Designing an antibody Fv against staphylococcal ThiS

The target is the sulfur carrier protein ThiS from Staphylococcus: MEVFVNGEQQQFEEGTTVQDILDHFGIEAKRMAVERNAAVVKRSAWATTEVQQDDRLELLEFVGGG

The starting Fv, with heavy (H:) and light (L:) chains each numbered sequentially: VH: QVQLQQSGTELKKPGASVKISCKATGYTFTEFIMEWIKQRPGHGLEWIGEINPSIGQTNYNENFKGKATFTANTSSNTVYMQLSSLTSEDSAVYYCARQFYSRRIDYWGQGTLVTVSA VL: DIVMTQSQKFMSTSVGDRVSVTCKASQNVDVYLAWYQEKPGQSPKTLIYSAIVRFSGVPDRFTGSASGTDFTLTITNVQSEDLAEYFCQQYNDLPLTFGGGTKLEIK

All structures and binding effects described here come from computation, not from measurement.

1. Q: What does H:R98N do in CDR-H3? A: The mutant is predicted to bind more weakly than the parent, our starting design. H:Arg98 forms a salt bridge with Glu13 in a target loop. Asparagine is shorter and neutral, so it cannot supply that pairing, though the mutant's pose is too uncertain to show what it does instead. Arginine stays.

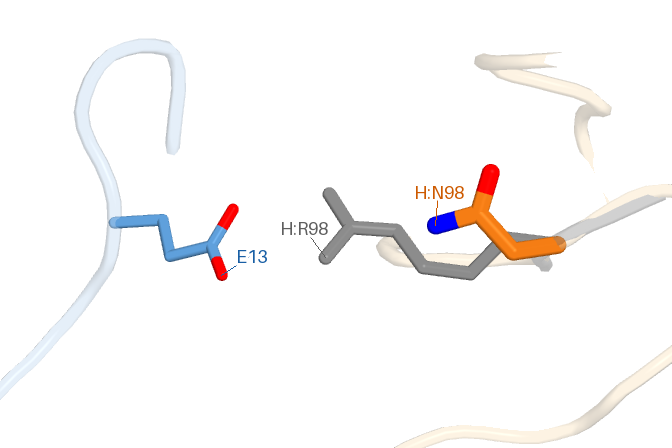
H:R98N overlaid on the parent's pose near target Glu13, with the old side chain gray, the new one orange and target residues blue. These views use one predicted model apiece and draw its polar contacts as dashes; a bond that most other predictions lack is treated as absent in the text.

2. Q: How does glycine fare at the same position, in H:R98G? A: It ranks worse, and the parent is kept. Removing the side chain removes the charge that meets target Glu13 and may also loosen the base of the loop. Again, no reliable binding arrangement emerges.

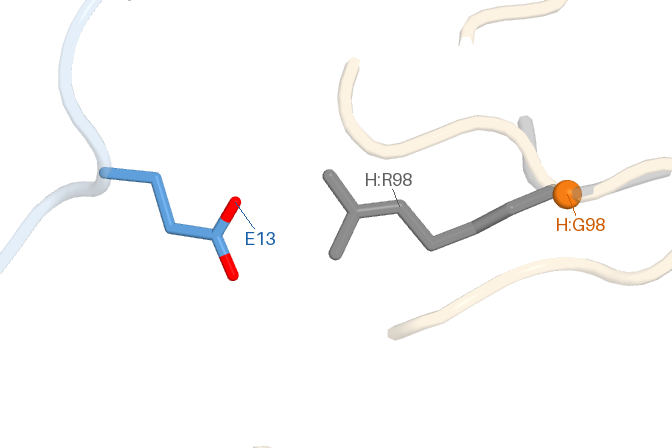
H:R98G overlaid on the parent's pose, with target Glu13.

3. Q: What happens further along CDR-H3 with H:Y101L? A: This is a poorer predicted binder, so tyrosine remains. H:Tyr101 rests against target Phe12, Thr16 and Asp20. Leucine is hydrophobic but lacks the flat ring and hydroxyl that may suit this partly aromatic, partly polar patch. Its own contacts cannot be placed with confidence.

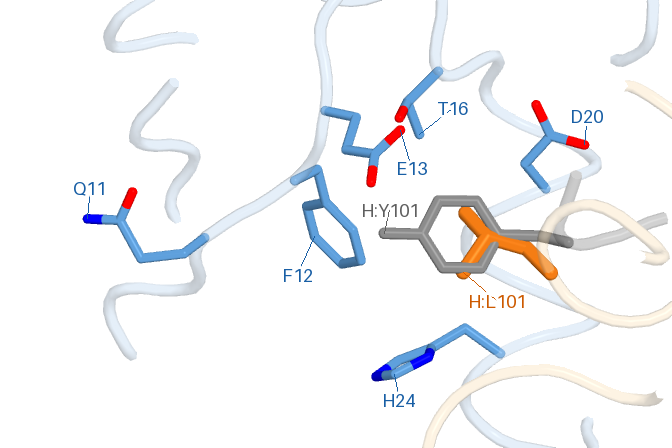
H:Y101L with target Gln11, Phe12, Glu13, Thr16, Asp20 and His24.

4. Q: What comes of adding a hydroxyl next door, with H:F100Y? A: The mutant is predicted to bind far more tightly and becomes the parent. H:Phe100 lies against target Glu13, Thr16 and Asp20. Tyrosine keeps that packing and adds hydrogen bonds to Thr16 and the Glu13 backbone, which probably explains the gain. Nearby, H:Tyr101 now packs against and hydrogen-bonds to target His24, and H:Ser102 bonds to the target's Gln19 backbone. H:Phe32 loses its contact with Glu13, and L:Tyr49 its hydrogen bond to target Glu50.

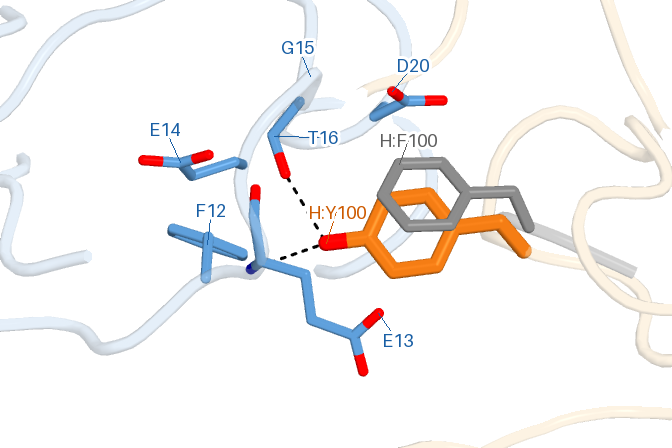
H:F100Y with target Phe12, Glu13, Glu14, Gly15, Thr16 and Asp20.

5. Q: And taking a hydroxyl away in the same loop, with H:S102A? A: The ranking is about the same, and the parent stands. H:Ser102 hydrogen-bonds to the target helix, at the Asp20 and Asp23 side chains and the Gln19 and Asp20 backbone. Alanine sits against Gln19 and Asp20 and bonds to Asp20 through its own backbone. Those contacts may compensate, or the serine's bonds may offer little advantage over bonds to water.

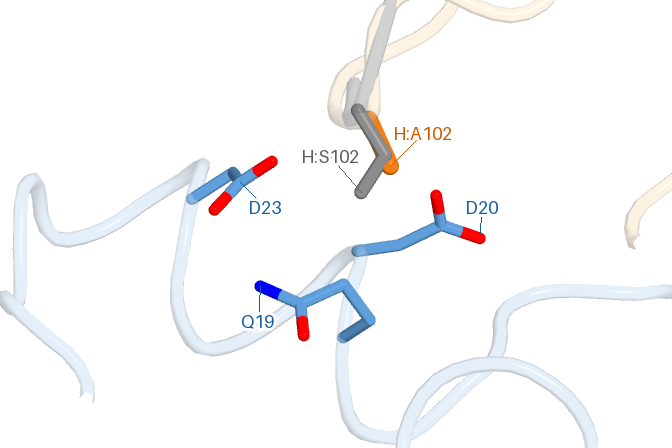
H:S102A with target Gln19, Asp20 and Asp23.

6. Q: What does histidine do in CDR-H3, in H:R98H? A: Predicted binding is much weaker, so the mutation is dropped. Histidine is shorter than arginine and mostly uncharged at neutral pH, making it an unlikely salt-bridge partner for target Glu13. The modelled complex is too uncertain to interpret further.

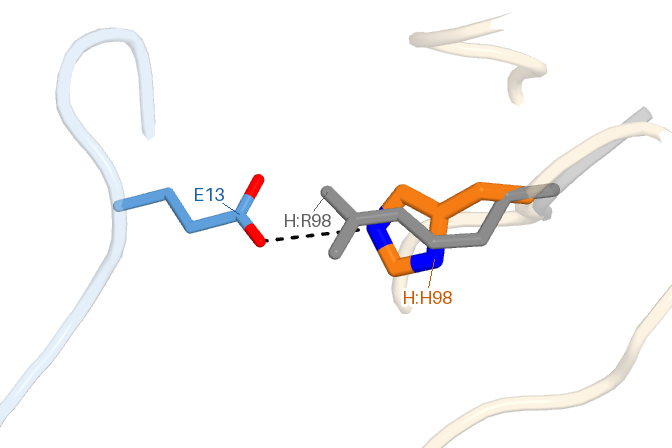
H:R98H with target Glu13.

7. Q: How does the framework mutation L:Y49G turn out? A: It ranks worse and is not kept. In the current parent, L:Tyr49 hydrogen-bonds to the backbone of target Gly15, whereas glycine makes no consistent contact. L:Val31 picks up packing against target Thr48 and L:Ser56 a hydrogen bond to target Glu14, but these apparently do not make up for the tyrosine.

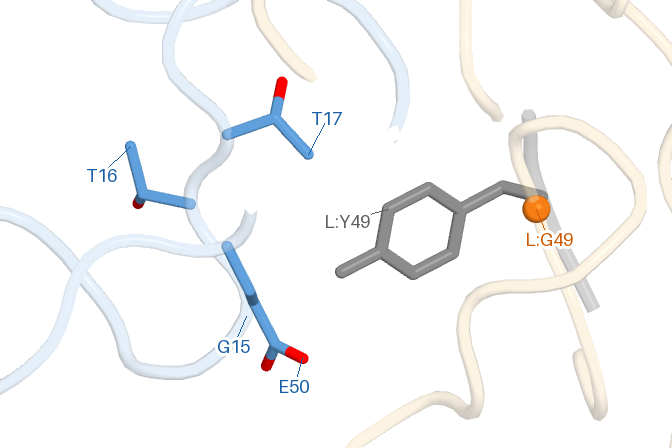
L:Y49G with target Gly15, Thr16, Thr17 and Glu50.

8. Q: What about an aromatic ring in CDR-H3, with H:R98Y? A: The mutant is a far poorer predicted binder, with no dependable pose, and H:Arg98 is retained. Tyrosine is long and can donate a hydrogen bond, but has no positive charge for target Glu13. Asparagine, glycine and histidine also fall short, so the lost salt bridge is a plausible common cause.

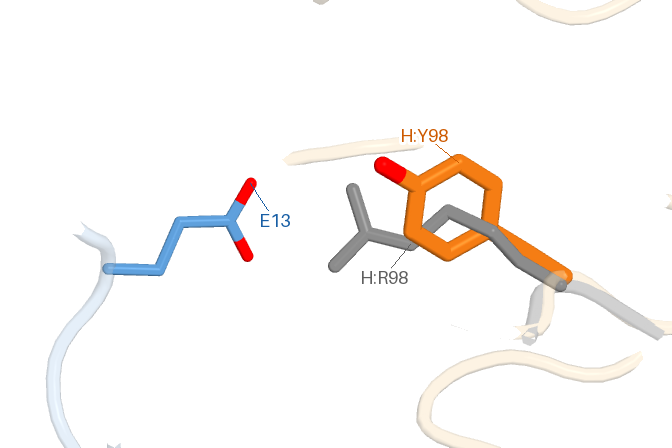
H:R98Y overlaid on the parent's pose, with target Glu13.

9. Q: How does a small polar residue do in CDR-H3, in H:Y101S? A: Binding is predicted to weaken, leaving the parent unchanged. H:Tyr101 packs against target Phe12, Asp20 and His24 and hydrogen-bonds to His24. Serine still touches Asp20 and bonds to the Asp20 and His24 backbone, but loses the packing against both target rings. Together with the leucine result, this suggests that an aromatic side chain matters here.

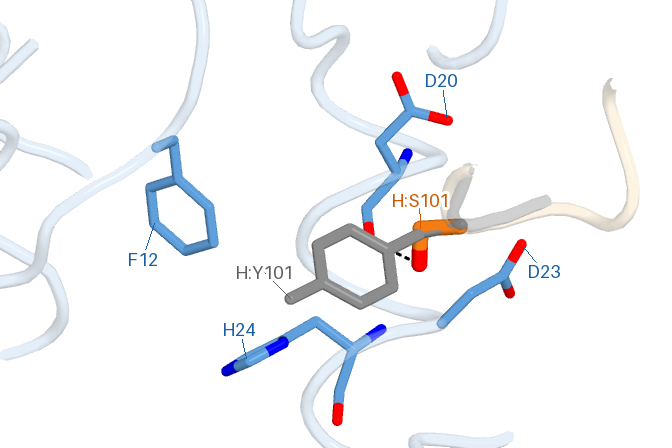
H:Y101S with target Phe12, Asp20, Asp23 and His24.

10. Q: What is the effect of H:Y107N, at the end of CDR-H3? A: The mutant ranks worse and is set aside. H:Tyr107 only grazes target Glu13, and asparagine has no lasting target contact. H:Ser102 trades its bond to the target's Gln19 backbone for one from its own backbone to Asp20, while L:Tyr49 regains its bond to target Glu50. These shifts do not clearly explain the result; the tyrosine may help support the loop.

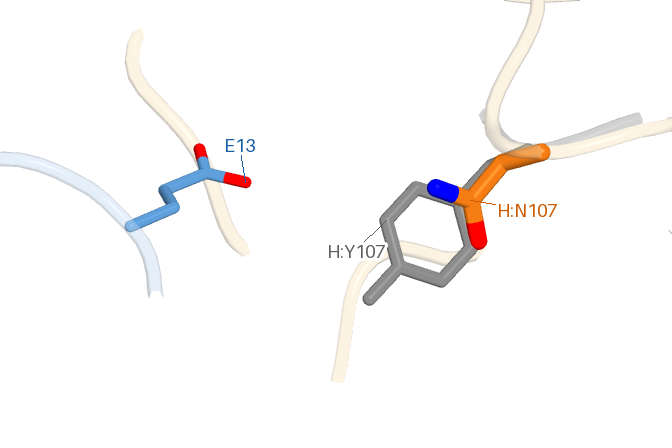
H:Y107N with target Glu13.

11. Q: And proline there, in H:Y107P? A: It is predicted to bind far more weakly, so tyrosine stays. The faint contact with target Glu13 goes, and H:Ser102 loses its bonds to the target's Gln19 and Asp20 backbone. L:Ser50 shifts its packing from target Ala47 to Thr48, and L:Tyr49 settles against target Thr17. Proline restricts the backbone and may distort CDR-H3, adding to the cost of losing the tyrosine.

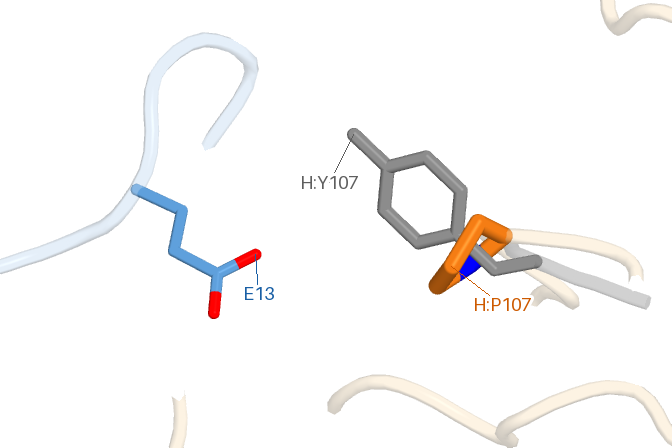
H:Y107P with target Glu13.

12. Q: What does L:Y32F do in CDR-L1? A: This is a better predicted binder and takes over as the parent. L:Tyr32 hydrogen-bonds to target Gln19 in the starting design, but by now it only brushes Gln19 and Ala47, as does phenylalanine. H:Ser102 gains a bond from its backbone to target Asp20. The local contacts leave the gain unexplained, although shedding a hydroxyl with no target partner could help.

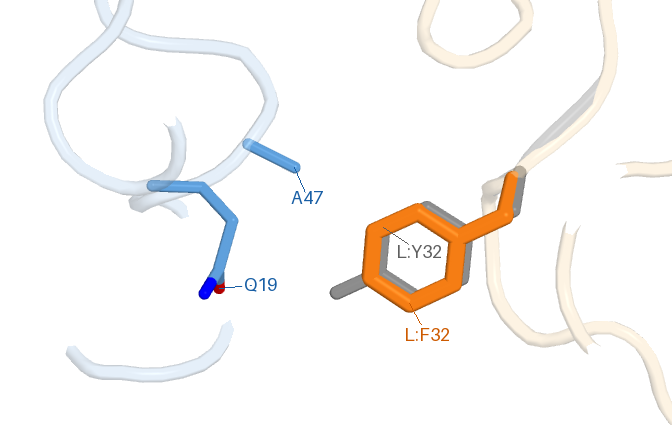
L:Y32F with target Gln19 and Ala47.

13. Q: How does L:V53L fare in CDR-L2? A: It ranks better and is carried forward. Both valine and leucine pack against target Thr48 and Glu50. With leucine, L:Val31 also meets Thr48 and L:Tyr49 rests on target Gly15, while L:Ser50 loses its packing against target Ala47. The longer side chain may seat the light chain more snugly on these loops.

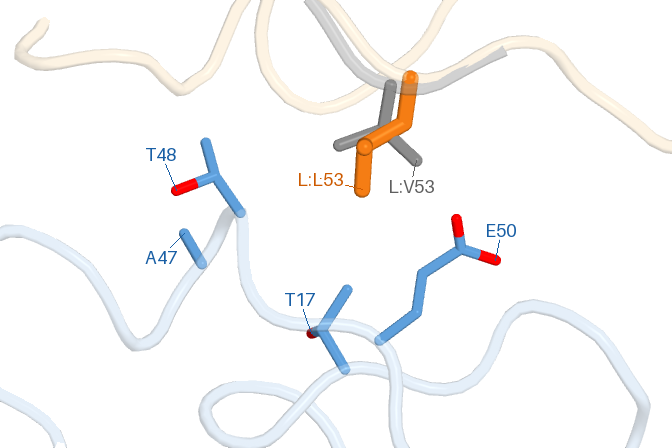
L:V53L with target Thr17, Ala47, Thr48 and Glu50.

14. Q: What follows from a branched side chain in CDR-H3, with H:Y100I? A: The mutant ranks far worse, and H:Tyr100 is kept. Isoleucine touches only target Glu13, giving up the tyrosine's hydrogen bonds and its packing against Thr16 and Asp20. H:Phe32 gains contact with Glu13, and H:Tyr101 with Thr16 and the Glu13 backbone, but H:Ser102 and H:Arg104 lose bonds to the target backbone at Asp20 and Gly15, respectively. Taken with the phenylalanine comparison, this suggests that the ring provides reach and the hydroxyl anchors it.

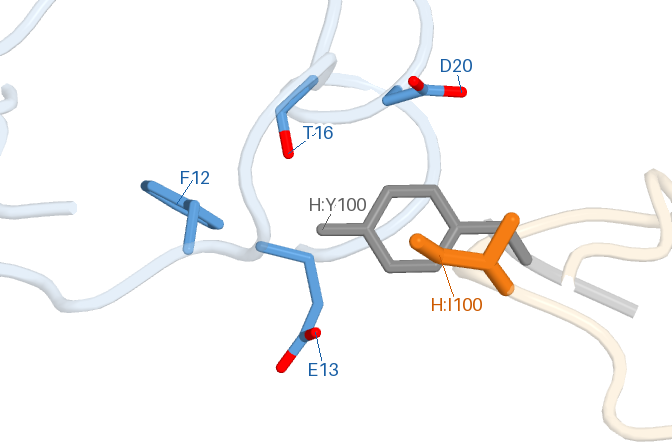
H:Y100I with target Phe12, Glu13, Thr16 and Asp20.

15. Q: What does L:S50I do in CDR-L2? A: Predicted binding is much weaker, and the parent stands. L:Ser50 hydrogen-bonds to the backbone of target Ala47. Isoleucine has no hydroxyl and may crowd this spot, though the pose is too uncertain to confirm a clash.

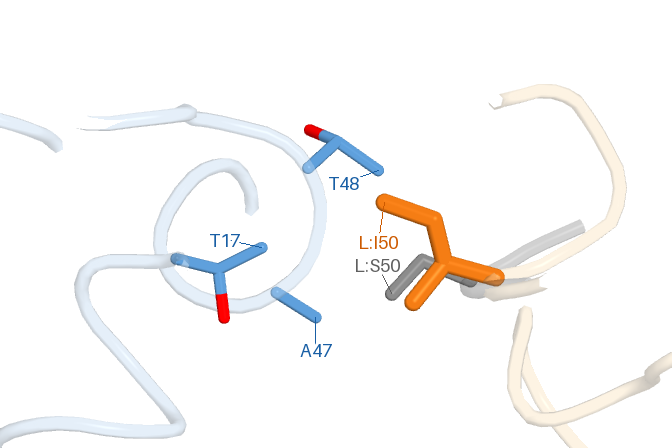
L:S50I with target Thr17, Ala47 and Thr48.

The best design carries H:F100Y+L:Y32F+L:V53L, ranks far better than the start and has a confidently modelled interface: VH: QVQLQQSGTELKKPGASVKISCKATGYTFTEFIMEWIKQRPGHGLEWIGEINPSIGQTNYNENFKGKATFTANTSSNTVYMQLSSLTSEDSAVYYCARQYYSRRIDYWGQGTLVTVSA VL: DIVMTQSQKFMSTSVGDRVSVTCKASQNVDVFLAWYQEKPGQSPKTLIYSAILRFSGVPDRFTGSASGTDFTLTITNVQSEDLAEYFCQQYNDLPLTFGGGTKLEIK

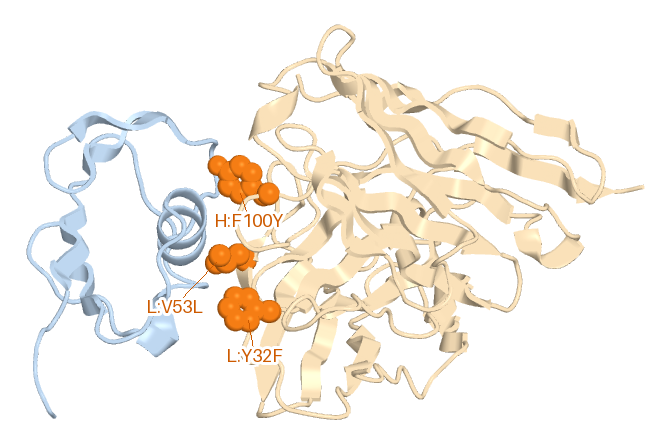
The whole final complex, with the target pale blue, the binder pale orange and the side chains that differ from the start as orange spheres.

What does ThiS want from a binder? The predictions favor a CDR-H3 that meets the target's acidic residues with positive charge and its neighboring surface with aromatic rings. H:Arg98 pairs with target Glu13, and H:Arg104, never varied, with target Asp20. Tyrosine suits H:100, where it bonds to target Thr16 and the Glu13 backbone, and H:101, where it packs against target Phe12 and His24. Serine or alanine serves at H:102, and H:Tyr107 is worth keeping despite its scant contact.

On the light chain, the predictions favor phenylalanine at L:32 beside target Gln19 and Ala47, tyrosine at L:49 against target Gly15, a small hydrogen-bonding serine at L:50, and leucine at L:53 over target Thr48 and Glu50. They argue against removing the charge at H:98, stripping the rings from H:100, H:101, H:107 or L:49, and especially placing proline at H:107 or a bulky isoleucine at L:50.